# Substitutions in a minibinder against phosphopantetheine adenylyltransferase

The target is phosphopantetheine adenylyltransferase, an enzyme of coenzyme A biosynthesis, here from a Planctomycetota bacterium. The site consists of an exposed β-strand and the helices and loops beside it. All structures and binding effects described here are computed, not measured.

Target sequence: MREESRAVYPGSFDPVTRGHLEVIERARELFDVLHIAVASNPDKSCLFTSEERLELLRSETADLGGSGVLEFSAFEGLTASFASELGARWILRGLRSAADTAYELPMALSNRRCAQSGIDTVFLPAGAETSFISSSLVREIAAGGGRLEAFVTPRVEEALRGKFPS

Starting binder, 70 residues: FLEEVLEVVEELLEMIDEQLESDDTGGPAVFKVSLDGSTARFIVPSDKETIRRFRDMIEEAKEMYEEMLQ

The predicted pose of the binder on its target:
């Protein structure tokens, strides 16, 4: 019998972007279960609470394509420790640029040196339409009153406007 | 360690070039690399424009590693 394939997709998702949704849609075709894991570090200032980030993720993926089952939770601490607790063998990462790659690839290839056995990394490079999107850019544009339709969905844009009332 | 990562990147570029010469059309391309028992996979749509963009990204990352090693 084949073992269930389970991957963790970690991130702040503050907020979820069209770039994240592209990765999720592609990953749902690759894994039986995709666990979207919101980093919840109490010492870090985020625009949205962990609960708000999880709710946006659930609502934005409800109609998204793909066959893989989606799970959602918040976590604290090391991603690899959390993935191990879930029985996941994969950590999923999106890549947007050479700089992302230069940082991420050595980290992925050092997993065994860090005694995090049994967990490998899968990279999904961004498509041309989403390679420029980051949550930090989104937050910056929202704070300045700029247009967001290329970066986030209408529901996420409305949530952002609630954080920056004029 | 970065010297070894650079060798992995050179192998990756060779695999990408083989993909670009291929007539493969069924599903995404998978590039698997390993170092000392650790594994990473890149899963990339197989259309040639996307694969070329991926190659360019990896080549640029290679240049960044080379600068780090100076």
């Amino acid at each position: 019998m084949r073992e269930e394939s389970r991957a963790v997709y970690p991130g702040s998702f503050d907020p979820v972007t069209r770039g994240h949704l592209e990765v999720i849609e592609r990953a749902r075709e690759l894994f039986d279960v995709l666990h979207i894991a919101v980093a919840s570090n109490p010492d870090k200032s985020c625009l949205f609470t962990s609960e708000e980030r999880l709710e946006l993720l659930r609502s934005e993926t409800a109609d998204l394509g793909g066959s893989g089952v989606l799970e959602f939770s918040a976590f604290e601490g090391l991603t690899a420790s959390f993935a191990s607790e879930l029985g996941a063998r994969w950590i999923l990462r999106g890549l947007r640029s050479a700089a992302d790659t230069a940082y991420e690839l050595p980290m992925a290839l050092s997993n065994r040196r860090c005694a995090q056995s049994g967990i490998d990394t899968v990279f999904l490079p961004a498509g041309a339409e989403t390679s420029f999107i980051s949550s930090s850019l989104v937050r910056e544009i929202a704070a300045g009153g700029g247009r967001l339709e290329a970066f986030v969905t209408p529901r996420v844009e409305e949530a952002l406007r609630g954080k920056f009332p004029s | 360690f970065l010297e070894e990562v650079l060798e992995v990147v050179e192998e990756l570029l060779e695999m990408i070039d083989e993909q670009l010469e291929s007539d493969d059309t069924g599903g995404p391309a998978v590039f698997k690399v390993s170092l000392d028992g650790s594994t990473a996979r890149f899963i990339v749509p197989s259309d040639k424009e996307t694969i070329r963009r991926f190659r360019d990204m990896i080549e640029e990352a290679k240049e960044m590693y080379e600068e780090m090693l100076q």

The binder's second strand pairs with the target's backbone at Thr121 and Phe123. Its second helix lies along the target from Leu95 to Pro106, and its N-terminal end sits near the target's Pro106, Leu109 and Arg113. Each mutant is built on the running best, initially this design, and compared with it.

## S38T/F54Y

Introduce S38T/F54Y and what you get is a predicted decline in binding. On the binder's second strand, Ser38 hydrogen-bonds to the backbone of target Leu109 and Arg112; threonine keeps only the Arg112 bond and packs against Asn111. In the second helix, Tyr54 retains phenylalanine's contact with target Pro125 and adds backbone hydrogen bonds from Pro125 to Gly127. Those may not repay the cost of desolvating a hydroxyl, though either substitution could be responsible.

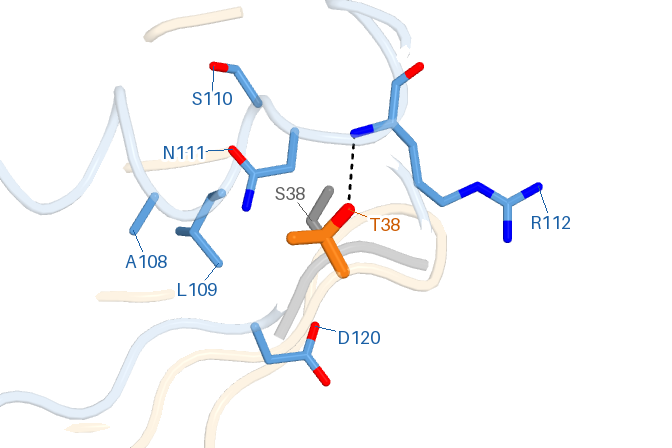
S38T near target Leu109, Asn111 and Arg112, with the old side chain gray, the new one orange and target residues blue. Each close-up shows one of several predicted models, with close polar atoms joined by dashes; the text counts only contacts that most of the models share.

## R41F/Y65L

Should R41F/Y65L be made, predicted recognition of the target continues essentially unaltered. On the pairing strand, Phe41 keeps arginine's contact with target Trp90 and adds Val122. In the second helix, Leu65 still touches target Ala102 but gives up Pro106 and tyrosine's hydrogen bonds to the target backbone. A gain may be cancelling a loss, or both may be minor.

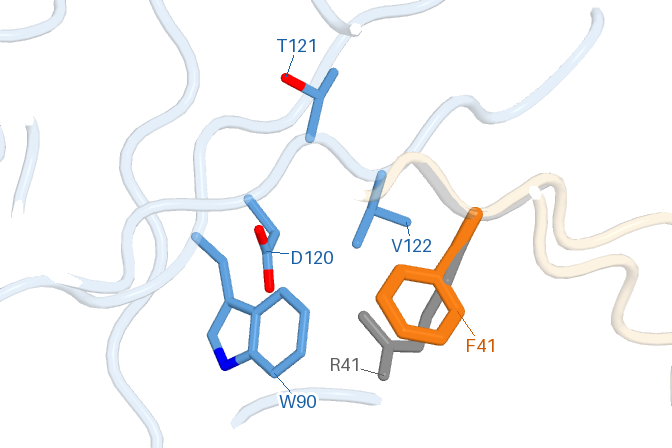
R41F beside target Trp90 and Val122.

## M57L/E60F

With M57L/E60F, the modelled association deteriorates sharply. Both positions are in the binder's second helix. Leu57 keeps target Ser97 and Ala98 but not Leu95, while Phe60 touches only Ala98, as glutamate did. The binder's Ala61 and Met64 both lose Ala98, and Ala61 trades Thr101 for Ala102, which suggests that the helix seats differently with these less flexible side chains.

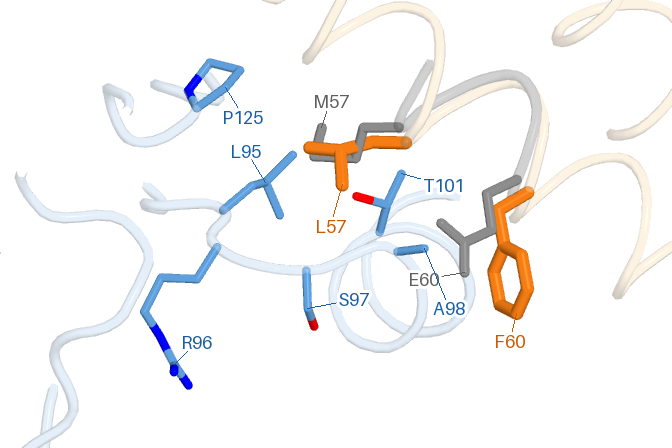
M57L and E60F near target Leu95, Ser97 and Ala98.

## R41Y/A61V

Introduce R41Y/A61V and predicted binding improves. Tyr41 adds target Val122 to the Trp90 contact, with the strand pairing intact. In the second helix, Val61 keeps target Ala98 and Thr101 and also reaches Ala102. The binder's Val5 gains target Leu105, although Met57 loses Leu95 and Tyr65 its bond to Thr101. Fuller nonpolar packing is a plausible cause, but neither substitution is tested alone. This mutant becomes the running best.

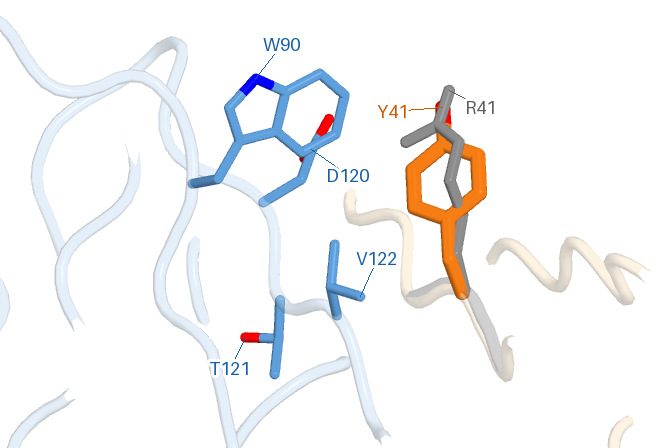
R41Y beside target Trp90 and Val122.

## F1V/Y65Q

Should F1V/Y65Q be made, recognition is expected to stay about the same. The binder's N-terminal Phe1 covers target Pro106, Leu109, Ser110 and Arg113, whereas valine just grazes Arg113. Gln65 loses the hydrogen bond to target Ala102 and only brushes that residue and Pro106. Both rings thus appear dispensable.

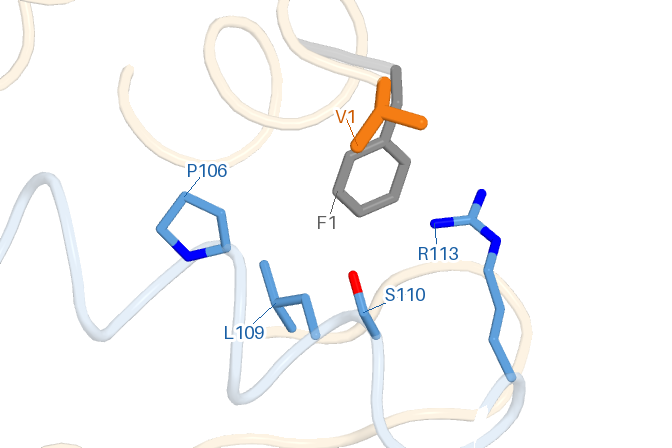
F1V near target Pro106, Leu109, Ser110 and Arg113.

## V5N/F42W

With V5N/F42W, the computed association becomes far weaker. In the first helix, Asn5 keeps target Pro106 but loses Leu105, placing an amide against a nonpolar surface. On the pairing strand, Phe42 sits among target Leu95, Leu105 and Phe123; tryptophan exchanges Leu95 for Pro125. The binder's Phe1 also loses most of its contacts. Misplaced polarity, excess bulk or both could be disturbing this hydrophobic cluster.

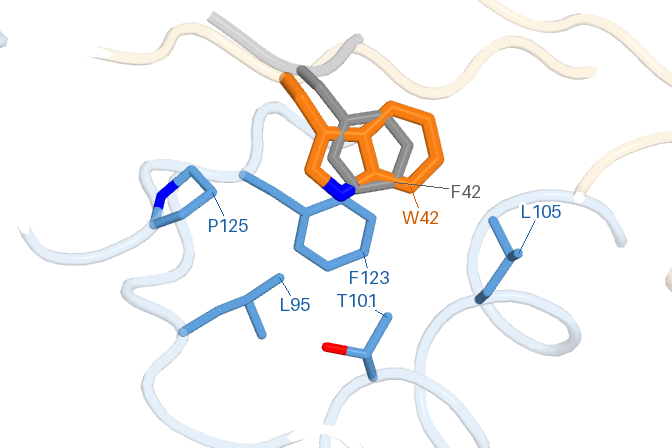
F42W among target Leu95, Leu105, Phe123 and Pro125.

## F1H/S38A

Introduce F1H/S38A and the prediction is an improvement in binding. His1 makes only glancing contact where phenylalanine packed. Ala38 stays against target Leu109 but cannot make serine's hydrogen bonds to the backbone there, and the salt bridges from binder Glu4 and Asp36 to target Arg113 disappear. These losses do not explain the gain, though alanine may be cheaper to bury than serine. The pair is carried forward as the new running best.

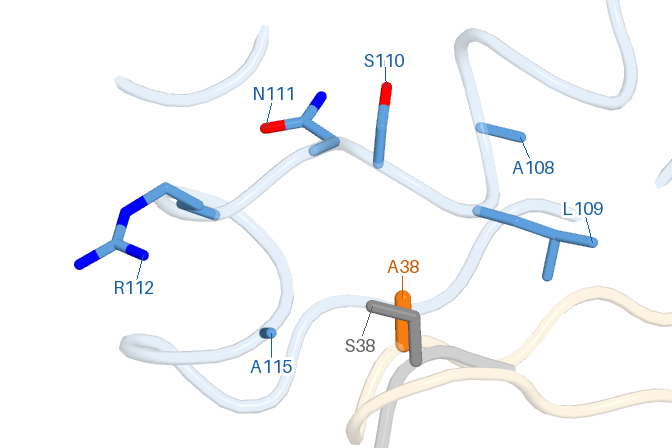
S38A near target Leu109, Asn111 and Arg112.

## E10K/T39V

Should E10K/T39V be made, predicted recognition holds. Binder position 10, in the first helix, has no persistent target contact with either charge. On the pairing strand, Val39 is shaped like threonine and likewise packs against target Asp120 and bonds to Thr121 through its backbone, so the hydroxyl seems unnecessary.

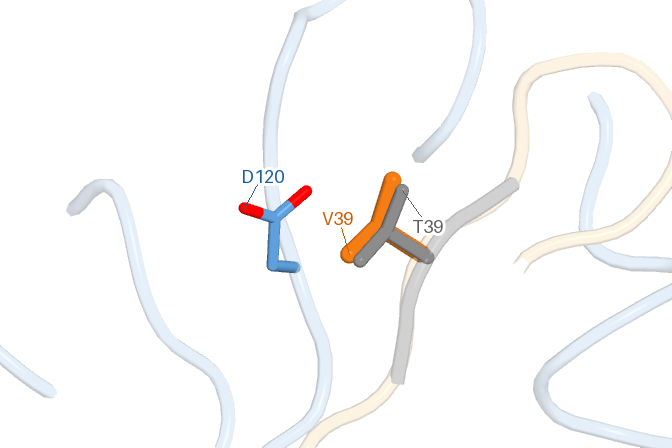
T39V beside target Asp120.

## M15Q/T39V

With M15Q/T39V, the modelled association seems to hold. Neither methionine nor glutamine at position 15 of the binder's first helix engages the target, and Val39 again reproduces threonine's contacts.

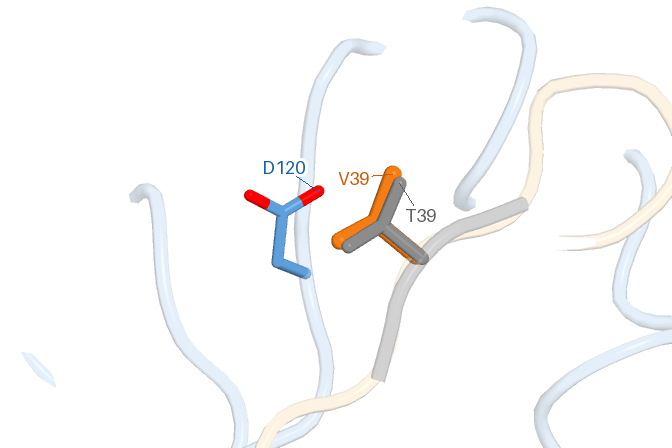
T39V next to target Asp120.

## I43T/M57F

Introduce I43T/M57F and what you get is weaker predicted binding. On the pairing strand, Ile43 packs against target Leu30, Val122 and Leu124. Threonine preserves the backbone hydrogen bonds to Arg26 and Phe123, but of that packing keeps only Leu30. Phe57 adds target Leu95 to methionine's contacts. Elsewhere, binder His1 gains a bond to target Pro106, and binder Thr39 loses its bond to Thr121. A smaller, polar residue in the hydrophobic patch is a likely cause, although Phe57 cannot be excluded.

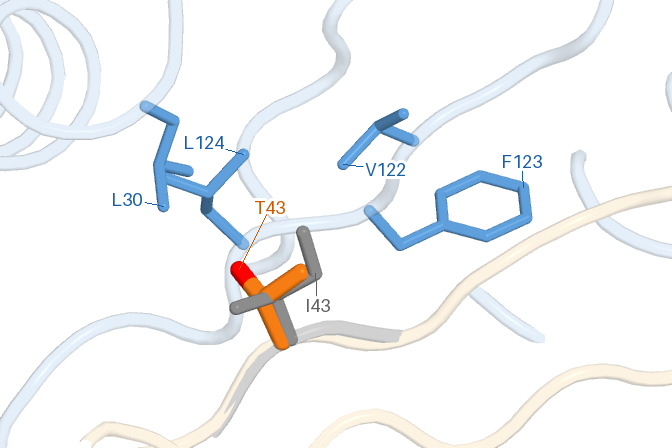
I43T near target Leu30, Val122 and Leu124.

## T39S/E60K

Should T39S/E60K be made, recognition is predicted to change little. Ser39 trades packing on target Asp120 for a hydrogen bond to it from the binder's backbone, and stays paired with Thr121. Lys60 rests on target Ala98 as glutamate did, suggesting that this contact relies on the aliphatic stem more than the charge.

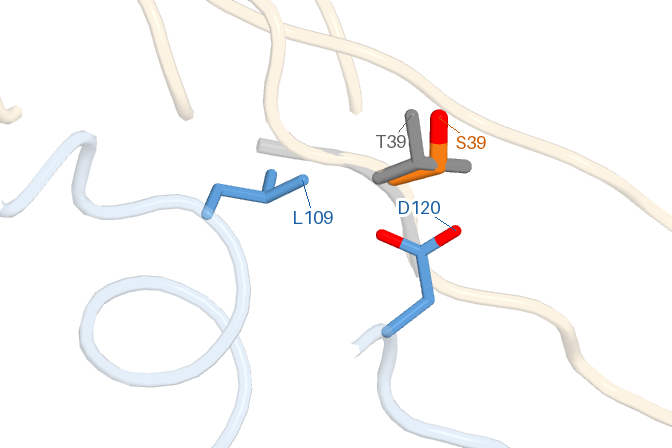
T39S near target Leu109 and Asp120.

## Q19F/T39V

With Q19F/T39V, the computed association stays much as it was. Like the glutamine it replaces, Phe19 in the binder's first helix finds no lasting partner on the target. Val39 keeps target Asp120 and Thr121.

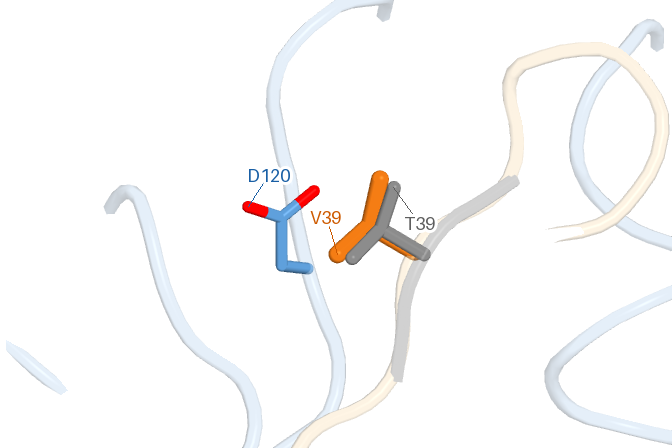
T39V against target Asp120.

## Y41L/Y65F

Introduce Y41L/Y65F and there is no real shift in predicted binding. Leu41 loses target Trp90 but keeps Asp120, Val122 and the strand pairing. Phe65 packs on target Ala102 and Pro106 without tyrosine's hydrogen bond, and binder Met57 loses target Thr101. Apparently neither the ring at 41 nor the hydroxyl at 65 is essential.

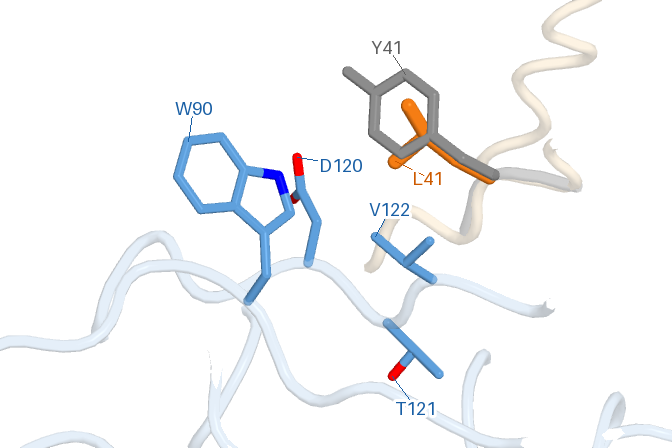
Y41L near target Trp90, Asp120 and Val122.

## G37R/R53F

Should G37R/R53F be made, modelled recognition remains about level. The binder's loop residue Gly37 grazes target Ala115, while arginine makes no stable contact. In the second helix, Phe53 extends arginine's contact with target Ala128 to Gly127 and Ser131. Binder His1 settles on target Pro106, but binder Thr39 loses its bond to Thr121. The wider coverage brings no evident net benefit.

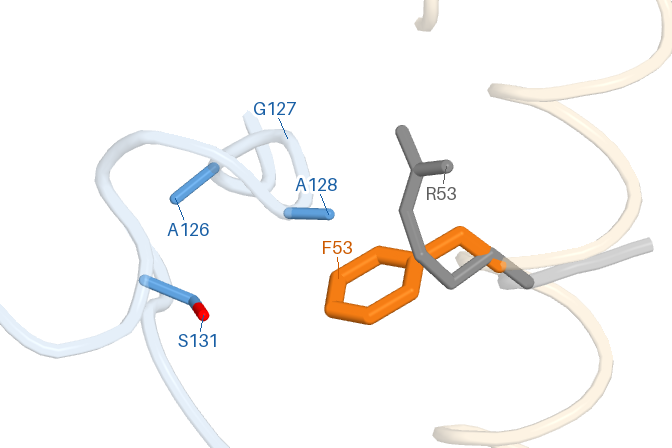
R53F near target Gly127, Ala128 and Ser131.

## E7P/T39V

With E7P/T39V, the predicted association seems unchanged. Binder position 7 stays clear of the target with either residue, and Val39 behaves as before. Proline can destabilize a helix, so this result says little about how well the binder would fold.

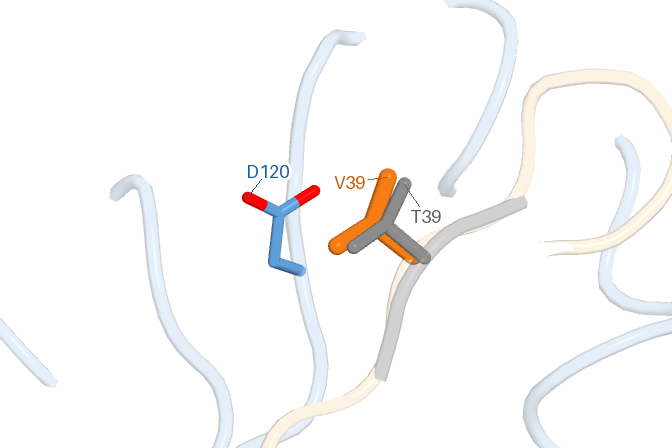
T39V alongside target Asp120.

## E21A/Y65F

Introduce E21A/Y65F and expected binding stays about the same. Binder position 21, in the first helix, has no sustained target contact before or after. Phe65 again keeps its packing and forgoes the hydrogen bond to target Ala102, while binder Met57 loses target Thr101, at no apparent cost.

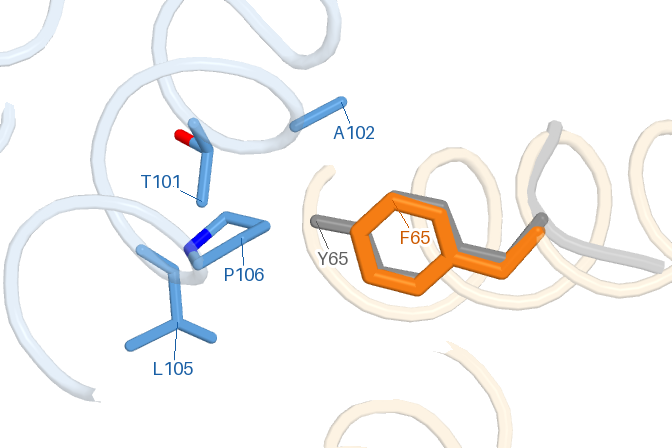
Y65F near target Ala102 and Pro106.

## The resulting design and what the target favors

The best design overall carries F1H/S38A/R41Y/A61V. It is predicted to bind better than the starting design, and its interface is modelled with confidence.

Final binder: HLEEVLEVVEELLEMIDEQLESDDTGGPAVFKVSLDGATAYFIVPSDKETIRRFRDMIEEVKEMYEEMLQ

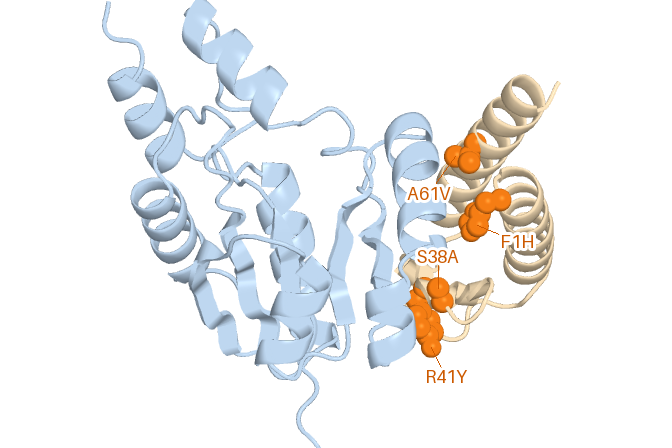
The final complex, with the target pale blue, the binder pale orange and the side chains that differ from the start as orange spheres.

The predictions favor a strand paired with target Thr121 and Phe123, flanked by well-fitted nonpolar side chains. Because substitutions come in pairs, preferences at single positions are inferences. Binder Phe42 and Val5 suit the cluster around target Leu105, and Ile43 suits the patch formed by Leu30, Val122 and Leu124. Position 41 does well with tyrosine, or leucine, against target Val122, and position 38 with a small alanine against Leu109. Along the second helix, the favored arrangement has Phe54 on target Pro125, with flexible Met57 and compact Val61 over Ala98 and Thr101.

Binder positions 1, 39, 53 and 65 tolerate variety, position 60 accepts either charge, and the salt bridges to target Arg113 appear expendable. The predictions argue against polar residues at 5 or 43, extra bulk at 38, 42 or 54, and leucine at 57 combined with phenylalanine at 60. Additional hydrogen bonds are no assurance of better predicted binding at this site.